User: The target is the Streptococcus UPF0342 protein NCTC8184_01019.

Target sequence: MANVYDLANELERAVRALPEYQAVLTAKAAIENDADAQVLWQDFLATQSKVQEMMQSGQMPSQEEQDEMSKLGEKIESNDLLKVYFDQQQRLSVYMSDIEKIVFAPMQDLM

Starting nanobody, numbered sequentially along its chain: EVQLVESGGGLVQPGGSLRLSCAASGFKYPPYYASWVRQAPGKGLEWIGRINSDGSTSYNPSLQSLVTISRDNSKNTLYLQMNSLRAEDTATYYCARSLSYNGFFDYWGQGTTVTVSS

Predicted starting complex, target first:
């Protein structure tokens, strides 16, 4: 009988094998091979890290920071390669949301 | 300009229910994720859940049975339904949007305060 960690590793491999997961990998590779898209991608990653730090510290971003983030968002929306990446991410997230519900169902019994 | 305005906060007794609203304007394509986040007095930010561009939802597992997120596209408004409220649910509640389900919240509302008290 497999222990819980063995099952979790099998799930991780199964997720990596999903066509939806592979589509995100393909989109990411396309970004990595395009100089303009790579610049926007690096700006996106830096901004995401900044937001994560703010949330961990309980700080709200200033209006100026929000405006800067929104301008970056507009640039991302206008780049076809990044649009494909985020569209494929959305498709994968639906699948991941279903998995999350299954995995976390036992926790609802303890509330 | 993009604006998110929360409303519906106030004083509620323990065990009560409350529905918060987030009116959005100035949205641009592609579709964004929308999230609810709260901050109890003296504590950090706690993510409550999100609604995706297709209407599907994901929740903080510890809050999943207490909350429901929905959206009315005709009013461009996000909702947070909270039930069986407890004193520990006292907090300022914010809505935020993002391009990614993992973060990158680029706009936040000003917040609406919920106080759960006898």

Model: All structures and outcomes here come from computation, not experiment.

User: Should L99W with D106N, both in the binder's CDR3, be considered a gain-of-binding mutant?

Model: Leu99 and Asp106 have no dependable contacts, since the starting design cannot be placed reliably on the target. And no, the mutant is predicted to lose binding. Its placement is also uncertain, so contacts cannot explain why. The start remains the running best.

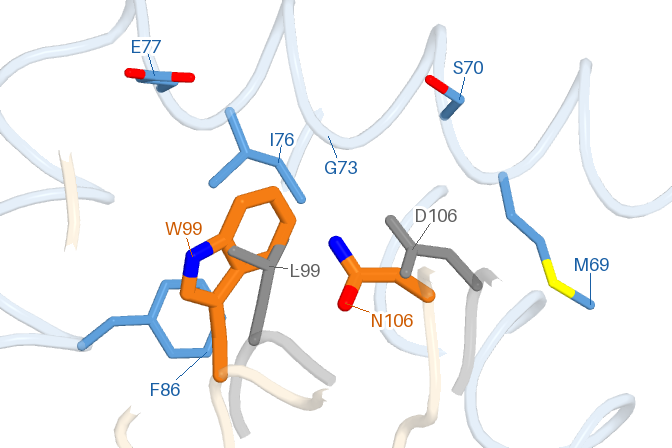
L99W and D106N near target Met69, Ile76 and Phe86, with old side chains gray, new ones orange and target residues blue. Here and below, any dashes link polar atoms that lie close in one sampled model; the text goes by what most predictions agree on, which may be fewer bonds.

User: CDR1's Tyr33 has no known partner either. Is the binder worse after Y33L than the running best?

Model: No, it is predicted to bind about the same. Leu33 rests against target Gln90 without evident benefit, and the edit is dropped.

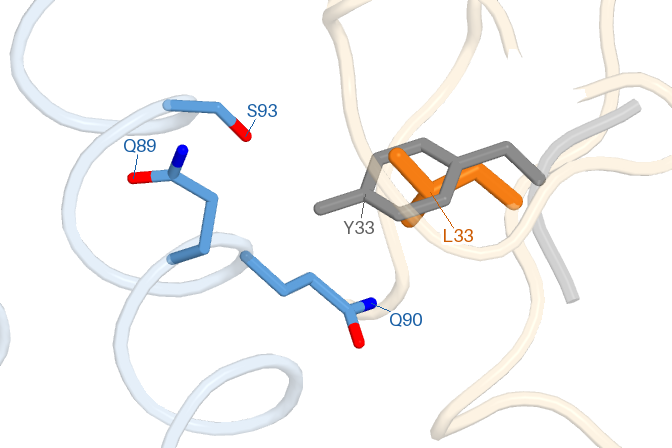
Y33L near target Gln89, Gln90 and Ser93.

User: How's binding affected by N102F, at a CDR3 asparagine with no established contacts?

Model: Very positively, in the prediction, making this the running best. Phe102 lies against target Gln48, and its backbone hydrogen-bonds to target Gln52. The broad ring may help settle the loop against that helix.

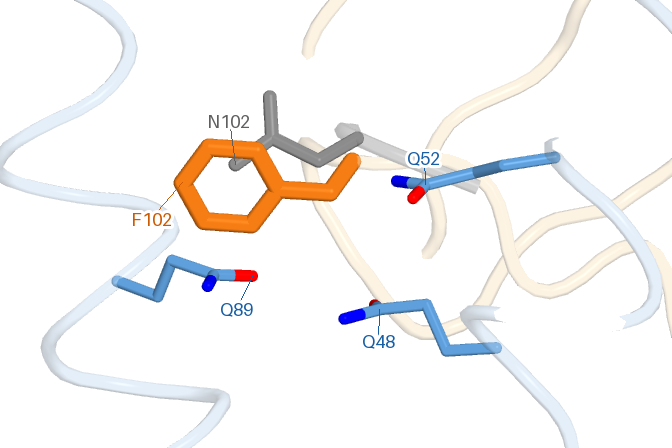
N102F near target Gln48, Gln52 and Gln89.

User: In CDR1, Pro31's backbone hydrogen-bonds to target Gln90. Would ordering P31F with F102E, replacing that new ring, give me a better binder?

Model: No, expect a worse one. Phe31 keeps the backbone bond, while Glu102 trades the phenylalanine's contacts for a hydrogen bond to target Gln48. Losing the ring may be the cost, though neither edit is isolated.

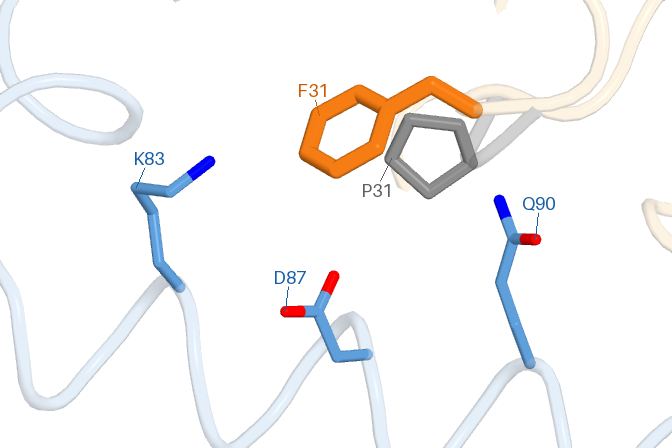
P31F near target Lys83, Asp87 and Gln90.

User: CDR1's Tyr32 touches and hydrogen-bonds to target Glu77. Can you tell me whether Y32R improves or worsens binding?

Model: It improves predicted binding and is carried forward. Arg32 forms salt bridges with target Glu77 and Asp87 and leans on target Phe86 and Gln90. Pairing with two acids probably outweighs repulsion from the target's nearby Lys83.

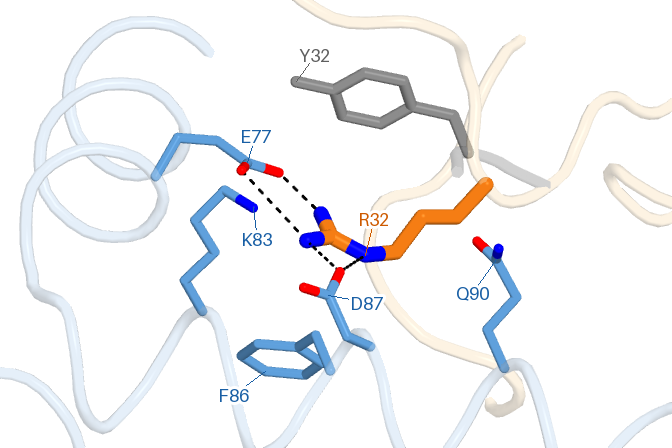
Y32R among target Glu77, Lys83, Phe86 and Asp87.

User: CDR2's Ser53 hydrogen-bonds to target Gln90, and CDR3's Phe104 nestles among target Phe44, Thr47, Gln48, Met69 and Leu72. Is S53L with F104W a gain-of-binding mutant?

Model: No, it is predicted to lose binding. Leu53 touches Gln90 without the hydrogen bond. Trp104 reaches target Val51 and Ile76 but leaves Gln48, and binder Phe102 loses its backbone bond. The larger ring may displace the loop, though either edit could contribute.

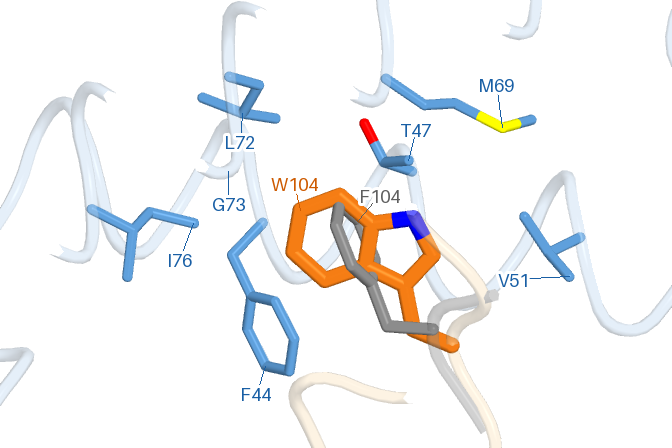
F104W among target Phe44, Val51, Met69 and Ile76.

User: Is the binder worse after S53H, which replaces that same serine beside target Gln90?

Model: No, computed binding is about the same, so serine stays. His53 both hydrogen-bonds to Gln90 and presses against it, apparently an even exchange of polar side chains.

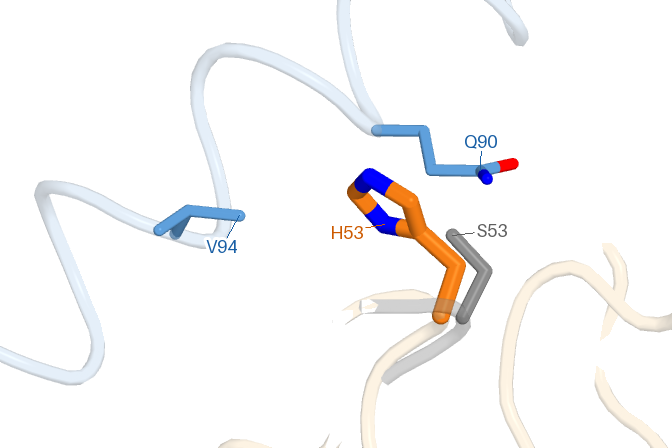
S53H near target Gln90 and Val94.

User: CDR2's Asn52 hydrogen-bonds to target Ser93 and Ser97, and CDR3's Leu99 touches target Ile76 and Phe86. How's binding affected by N52F and L99I together with S53H?

Model: Positively, by prediction, and all three edits join the running best. Phe52 covers both target serines, His53 meets target Val94 and bonds to Gln90's backbone, and Ile99 adds target Gly73. Since S53H alone looks neutral, better nonpolar fit at 52 or 99 is plausible, but their shares are unknown.

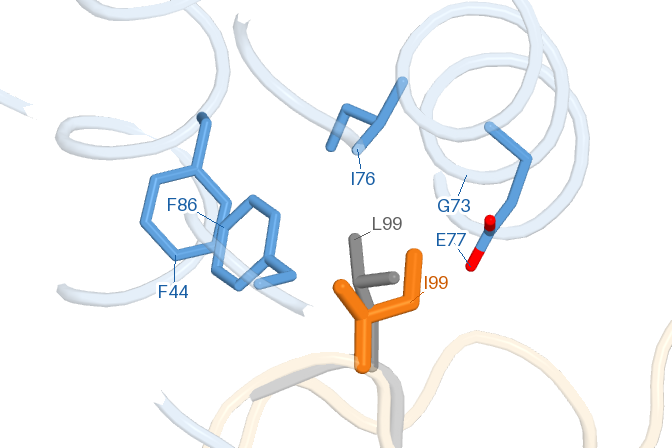
L99I near target Gly73, Ile76 and Phe86.

User: Binder Arg32 still bridges target Glu77 and Asp87. Would ordering R32W give me a better binder than I have now?

Model: No, the prediction is a far worse one. Trp32 only grazes target Gln90, and both salt bridges vanish. A bulky, neutral ring seems ill suited to this acidic patch, and new binder contacts with target Glu100 don't compensate.

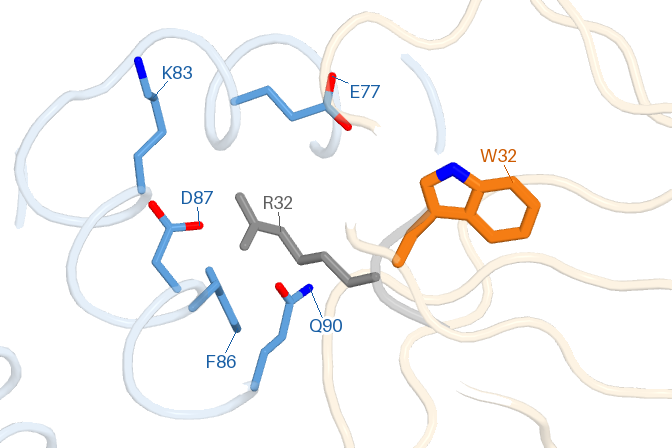
R32W near target Glu77, Asp87 and Gln90.

User: Binder Phe52 covers the two serines. In CDR3, Ser100 touches target Phe44 and hydrogen-bonds to Gln48, while Tyr107 touches target Ser70 and hydrogen-bonds to Glu74. Does combining F52N, S100L and Y107N improve or worsen binding?

Model: It greatly worsens modelled binding. Neither asparagine holds a steady contact, and Leu100 meets target Phe44 and Phe86 without serine's hydrogen bond. Losing two aromatic surfaces and two polar links probably adds up, though no single edit can be blamed.

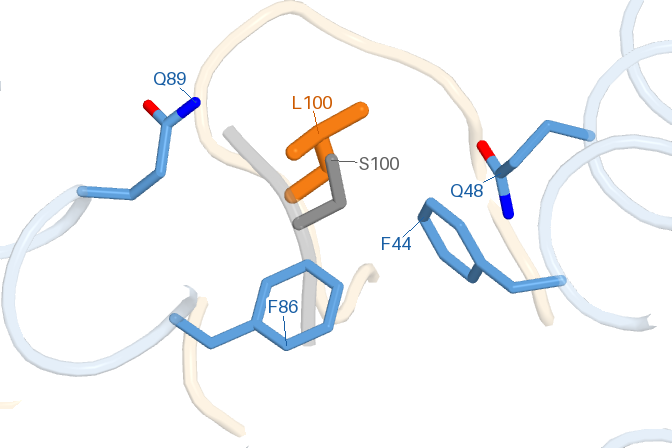
S100L near target Phe44, Gln48 and Phe86.

User: CDR3's Tyr101 lies along target Gln89 and Ser93 and hydrogen-bonds to target Glu100. Should Y101L count as a gain of binding?

Model: No, as a predicted loss. Leu101 keeps a backbone bond to Gln89 and still touches Ser93, but gives up the packing against Gln89 and the Glu100 bond. Tyrosine's reach and hydroxyl likely suit this polar surface better.

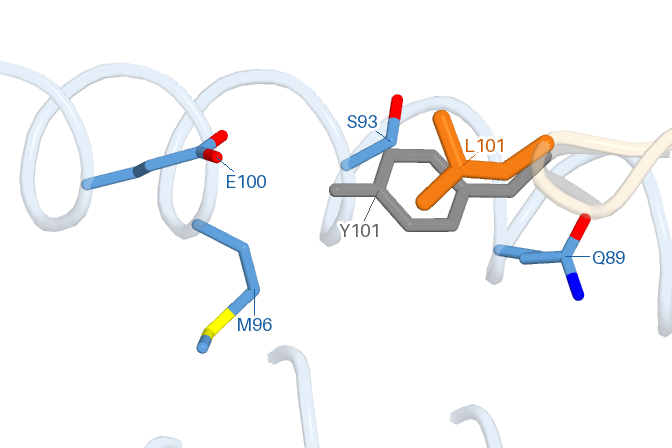
Y101L near target Gln89, Ser93 and Glu100.

User: Binder Arg32 pairs with the two acids, and binder Ile99 sits against target Gly73, Ile76 and Phe86. Is R32T with I99G worse than the running best?

Model: Yes, it is expected to bind far worse. The mutant has no reliable placement, so its contacts are unknown. Removing both a charge and a hydrophobic side chain plausibly takes away two anchors.

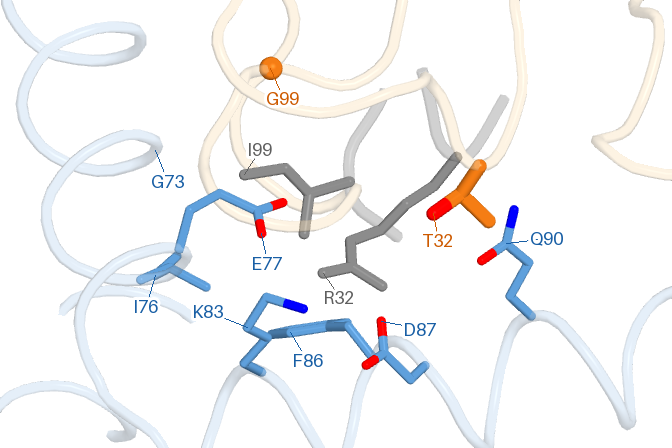
R32T and I99G, overlaid on the earlier design's pose, near target Ile76, Glu77, Phe86 and Asp87.

User: How's binding affected by R32K? Besides its salt bridges, that arginine hydrogen-bonds to the backbone of target Phe86.

Model: Negatively, according to the prediction. Lys32 keeps both salt bridges but loses that bond, and CDR3 loses hydrogen bonds to target Gln48 and Gln52. Charge alone seems insufficient, perhaps because arginine's flat tip offers more hydrogen-bond donors.

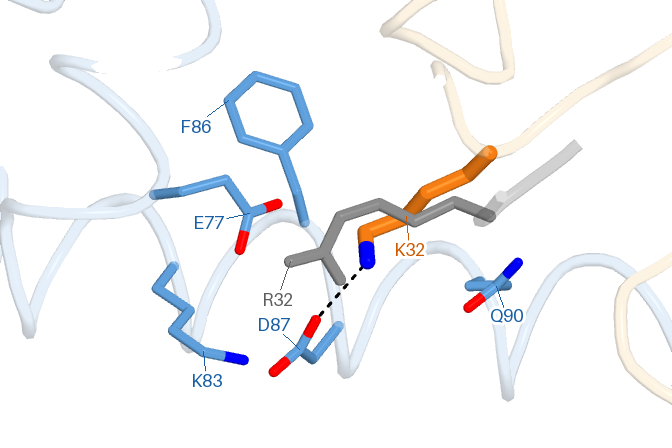
R32K near target Glu77, Phe86 and Asp87.

User: Binder His53 touches target Gln90 and Val94 and bonds to Gln90's backbone. Would ordering H53L get me a better binder?

Model: No, an equivalent one is predicted, so histidine stays. Leu53 keeps only the packing against Gln90, suggesting that the hydrogen bond contributes little.

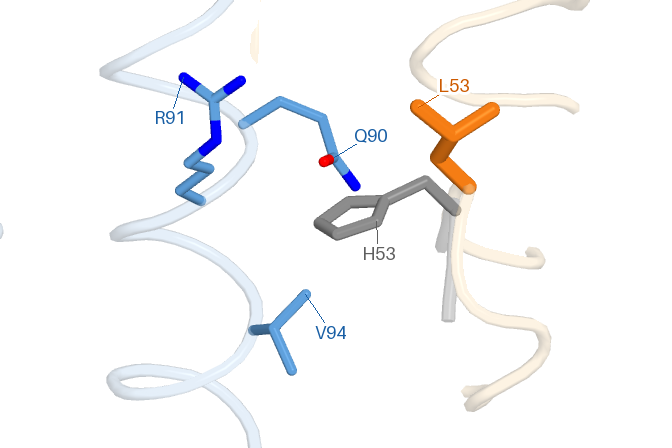
H53L near target Gln90, Arg91 and Val94.

User: CDR1's Tyr29 rests on target Glu77 and Lys83. Can you tell me whether Y29R helps or hurts?

Model: Neither; it looks neutral in the model and isn't kept. Arg29 forms a salt bridge with Glu77 but sits near the positive Lys83, so attraction and repulsion may cancel.

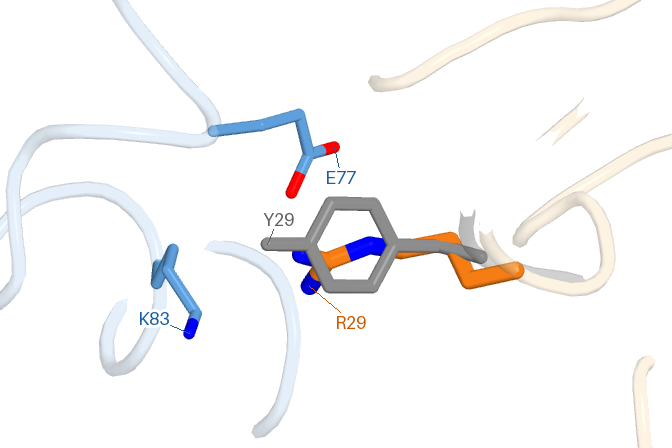
Y29R beside target Glu77 and Lys83.

User: CDR3's Phe105 touches target Met55. Is F105Y, with Y29M replacing that same CDR1 tyrosine, a gain-of-binding mutant?

Model: Yes, it gains predicted binding and becomes the running best. Met29 has no lasting contact, and Tyr105 still touches Met55. Binder Tyr33 and Ser100 gain packing against target Gln90 and Phe86, respectively, but the contacts don't clearly explain the improvement or credit either edit.

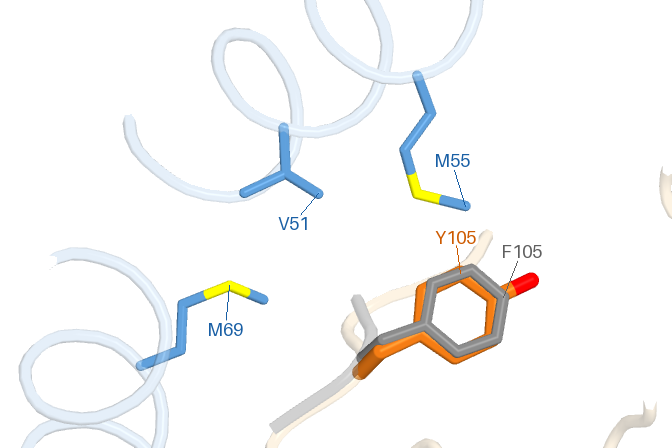
F105Y near target Val51, Met55 and Met69.

User: Binder Arg32 holds its salt bridges, CDR2's Ser56 has no steady partner, and binder Phe102's backbone bonds to target Gln52. Is the binder worse after R32I, S56T and F102H?

Model: Yes, far worse by prediction, with no trustworthy placement from which to read contacts. Losing the charge at 32 is a likely cause, given the earlier substitutions there, though the other edits may contribute.

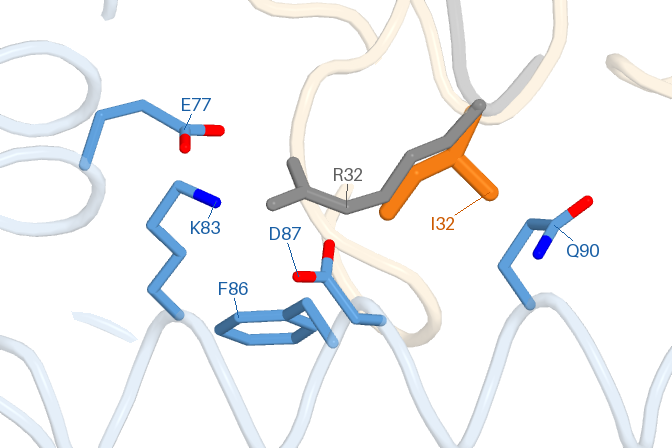
R32I, overlaid on the earlier design's pose, near target Glu77, Phe86 and Asp87.

User: Binder Phe104 still sits among target Phe44, Thr47, Gln48, Met69 and Leu72. How's binding affected by F104P?

Model: Very negatively, in the model. Pro104 reaches only target Gln48 and Val51, and CDR3 loses hydrogen bonds to target Gln48, Gln52 and Ser70. Proline probably leaves the largely hydrophobic pocket underfilled and may also distort the loop.

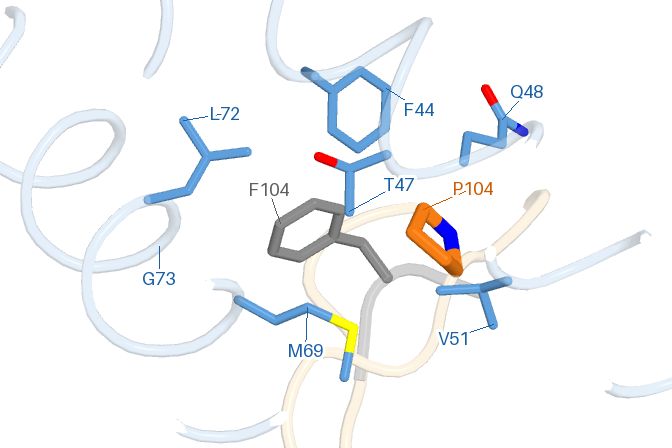
F104P among target Phe44, Gln48, Val51 and Leu72.

User: Binder His53 now just touches target Gln90. Would ordering H53L, with F104I in that same pocket, give me a better binder?

Model: No, a worse one is expected. Leu53 still touches Gln90, but Ile104 keeps only target Phe44 and Gln48. Since H53L alone looks neutral in an earlier design, the likelier cause is isoleucine failing to span the pocket.

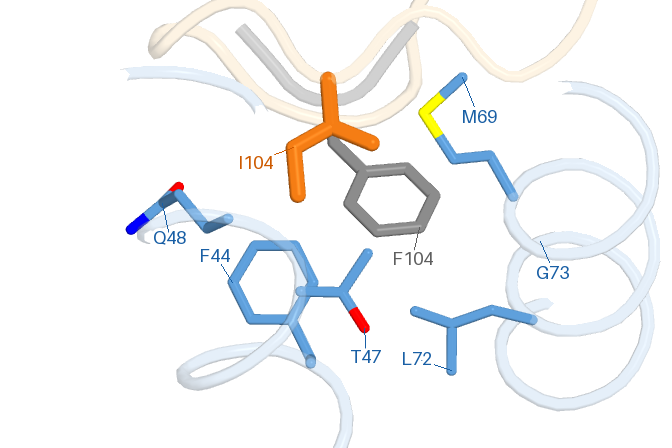
F104I among target Phe44, Gln48, Met69 and Leu72.

User: Which design comes out best overall?

Model: The one carrying Y29M, Y32R, N52F, S53H, L99I, N102F and F105Y. It is predicted to bind far better than the start, with a confidently modelled interface.

Its sequence: EVQLVESGGGLVQPGGSLRLSCAASGFKMPPRYASWVRQAPGKGLEWIGRIFHDGSTSYNPSLQSLVTISRDNSKNTLYLQMNSLRAEDTATYYCARSISYFGFYDYWGQGTTVTVSS

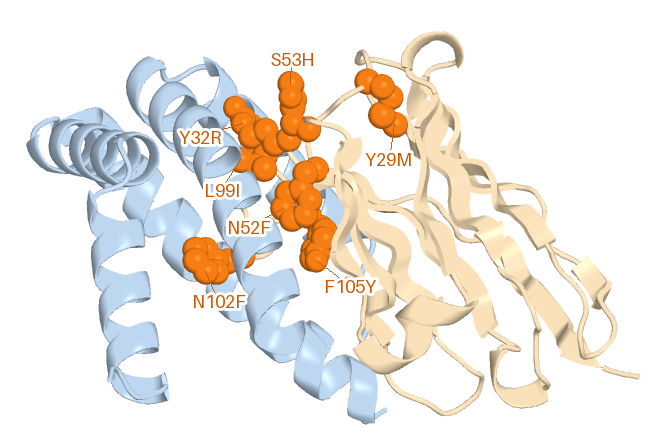
The final complex, with the target pale blue, the binder pale orange and side chains that differ from the start as orange spheres.

User: What does this target want from a binder?

Model: The predictions favor two anchors: arginine at binder position 32, bridging target Glu77 and Asp87, and phenylalanine at 104, filling the pocket lined by target Phe44, Met69 and Leu72. They also favor phenylalanine at 102 and tyrosine at 101, setting CDR3 against the target's helices.

Binder Phe52, Ile99, Ser100 and Tyr107 supply further packing and hydrogen bonds, though their support, like that for Met29 and Tyr105, comes from combined edits. Framework Leu45 and Trp108 add nonpolar contact around target Met55 and Met60. Binder positions 29 and 53 look tolerant.

The predictions argue against replacing Arg32, even with lysine, putting a smaller side chain or possibly a larger one at 104, and swapping the interface's aromatic rings for small polar or acidic groups.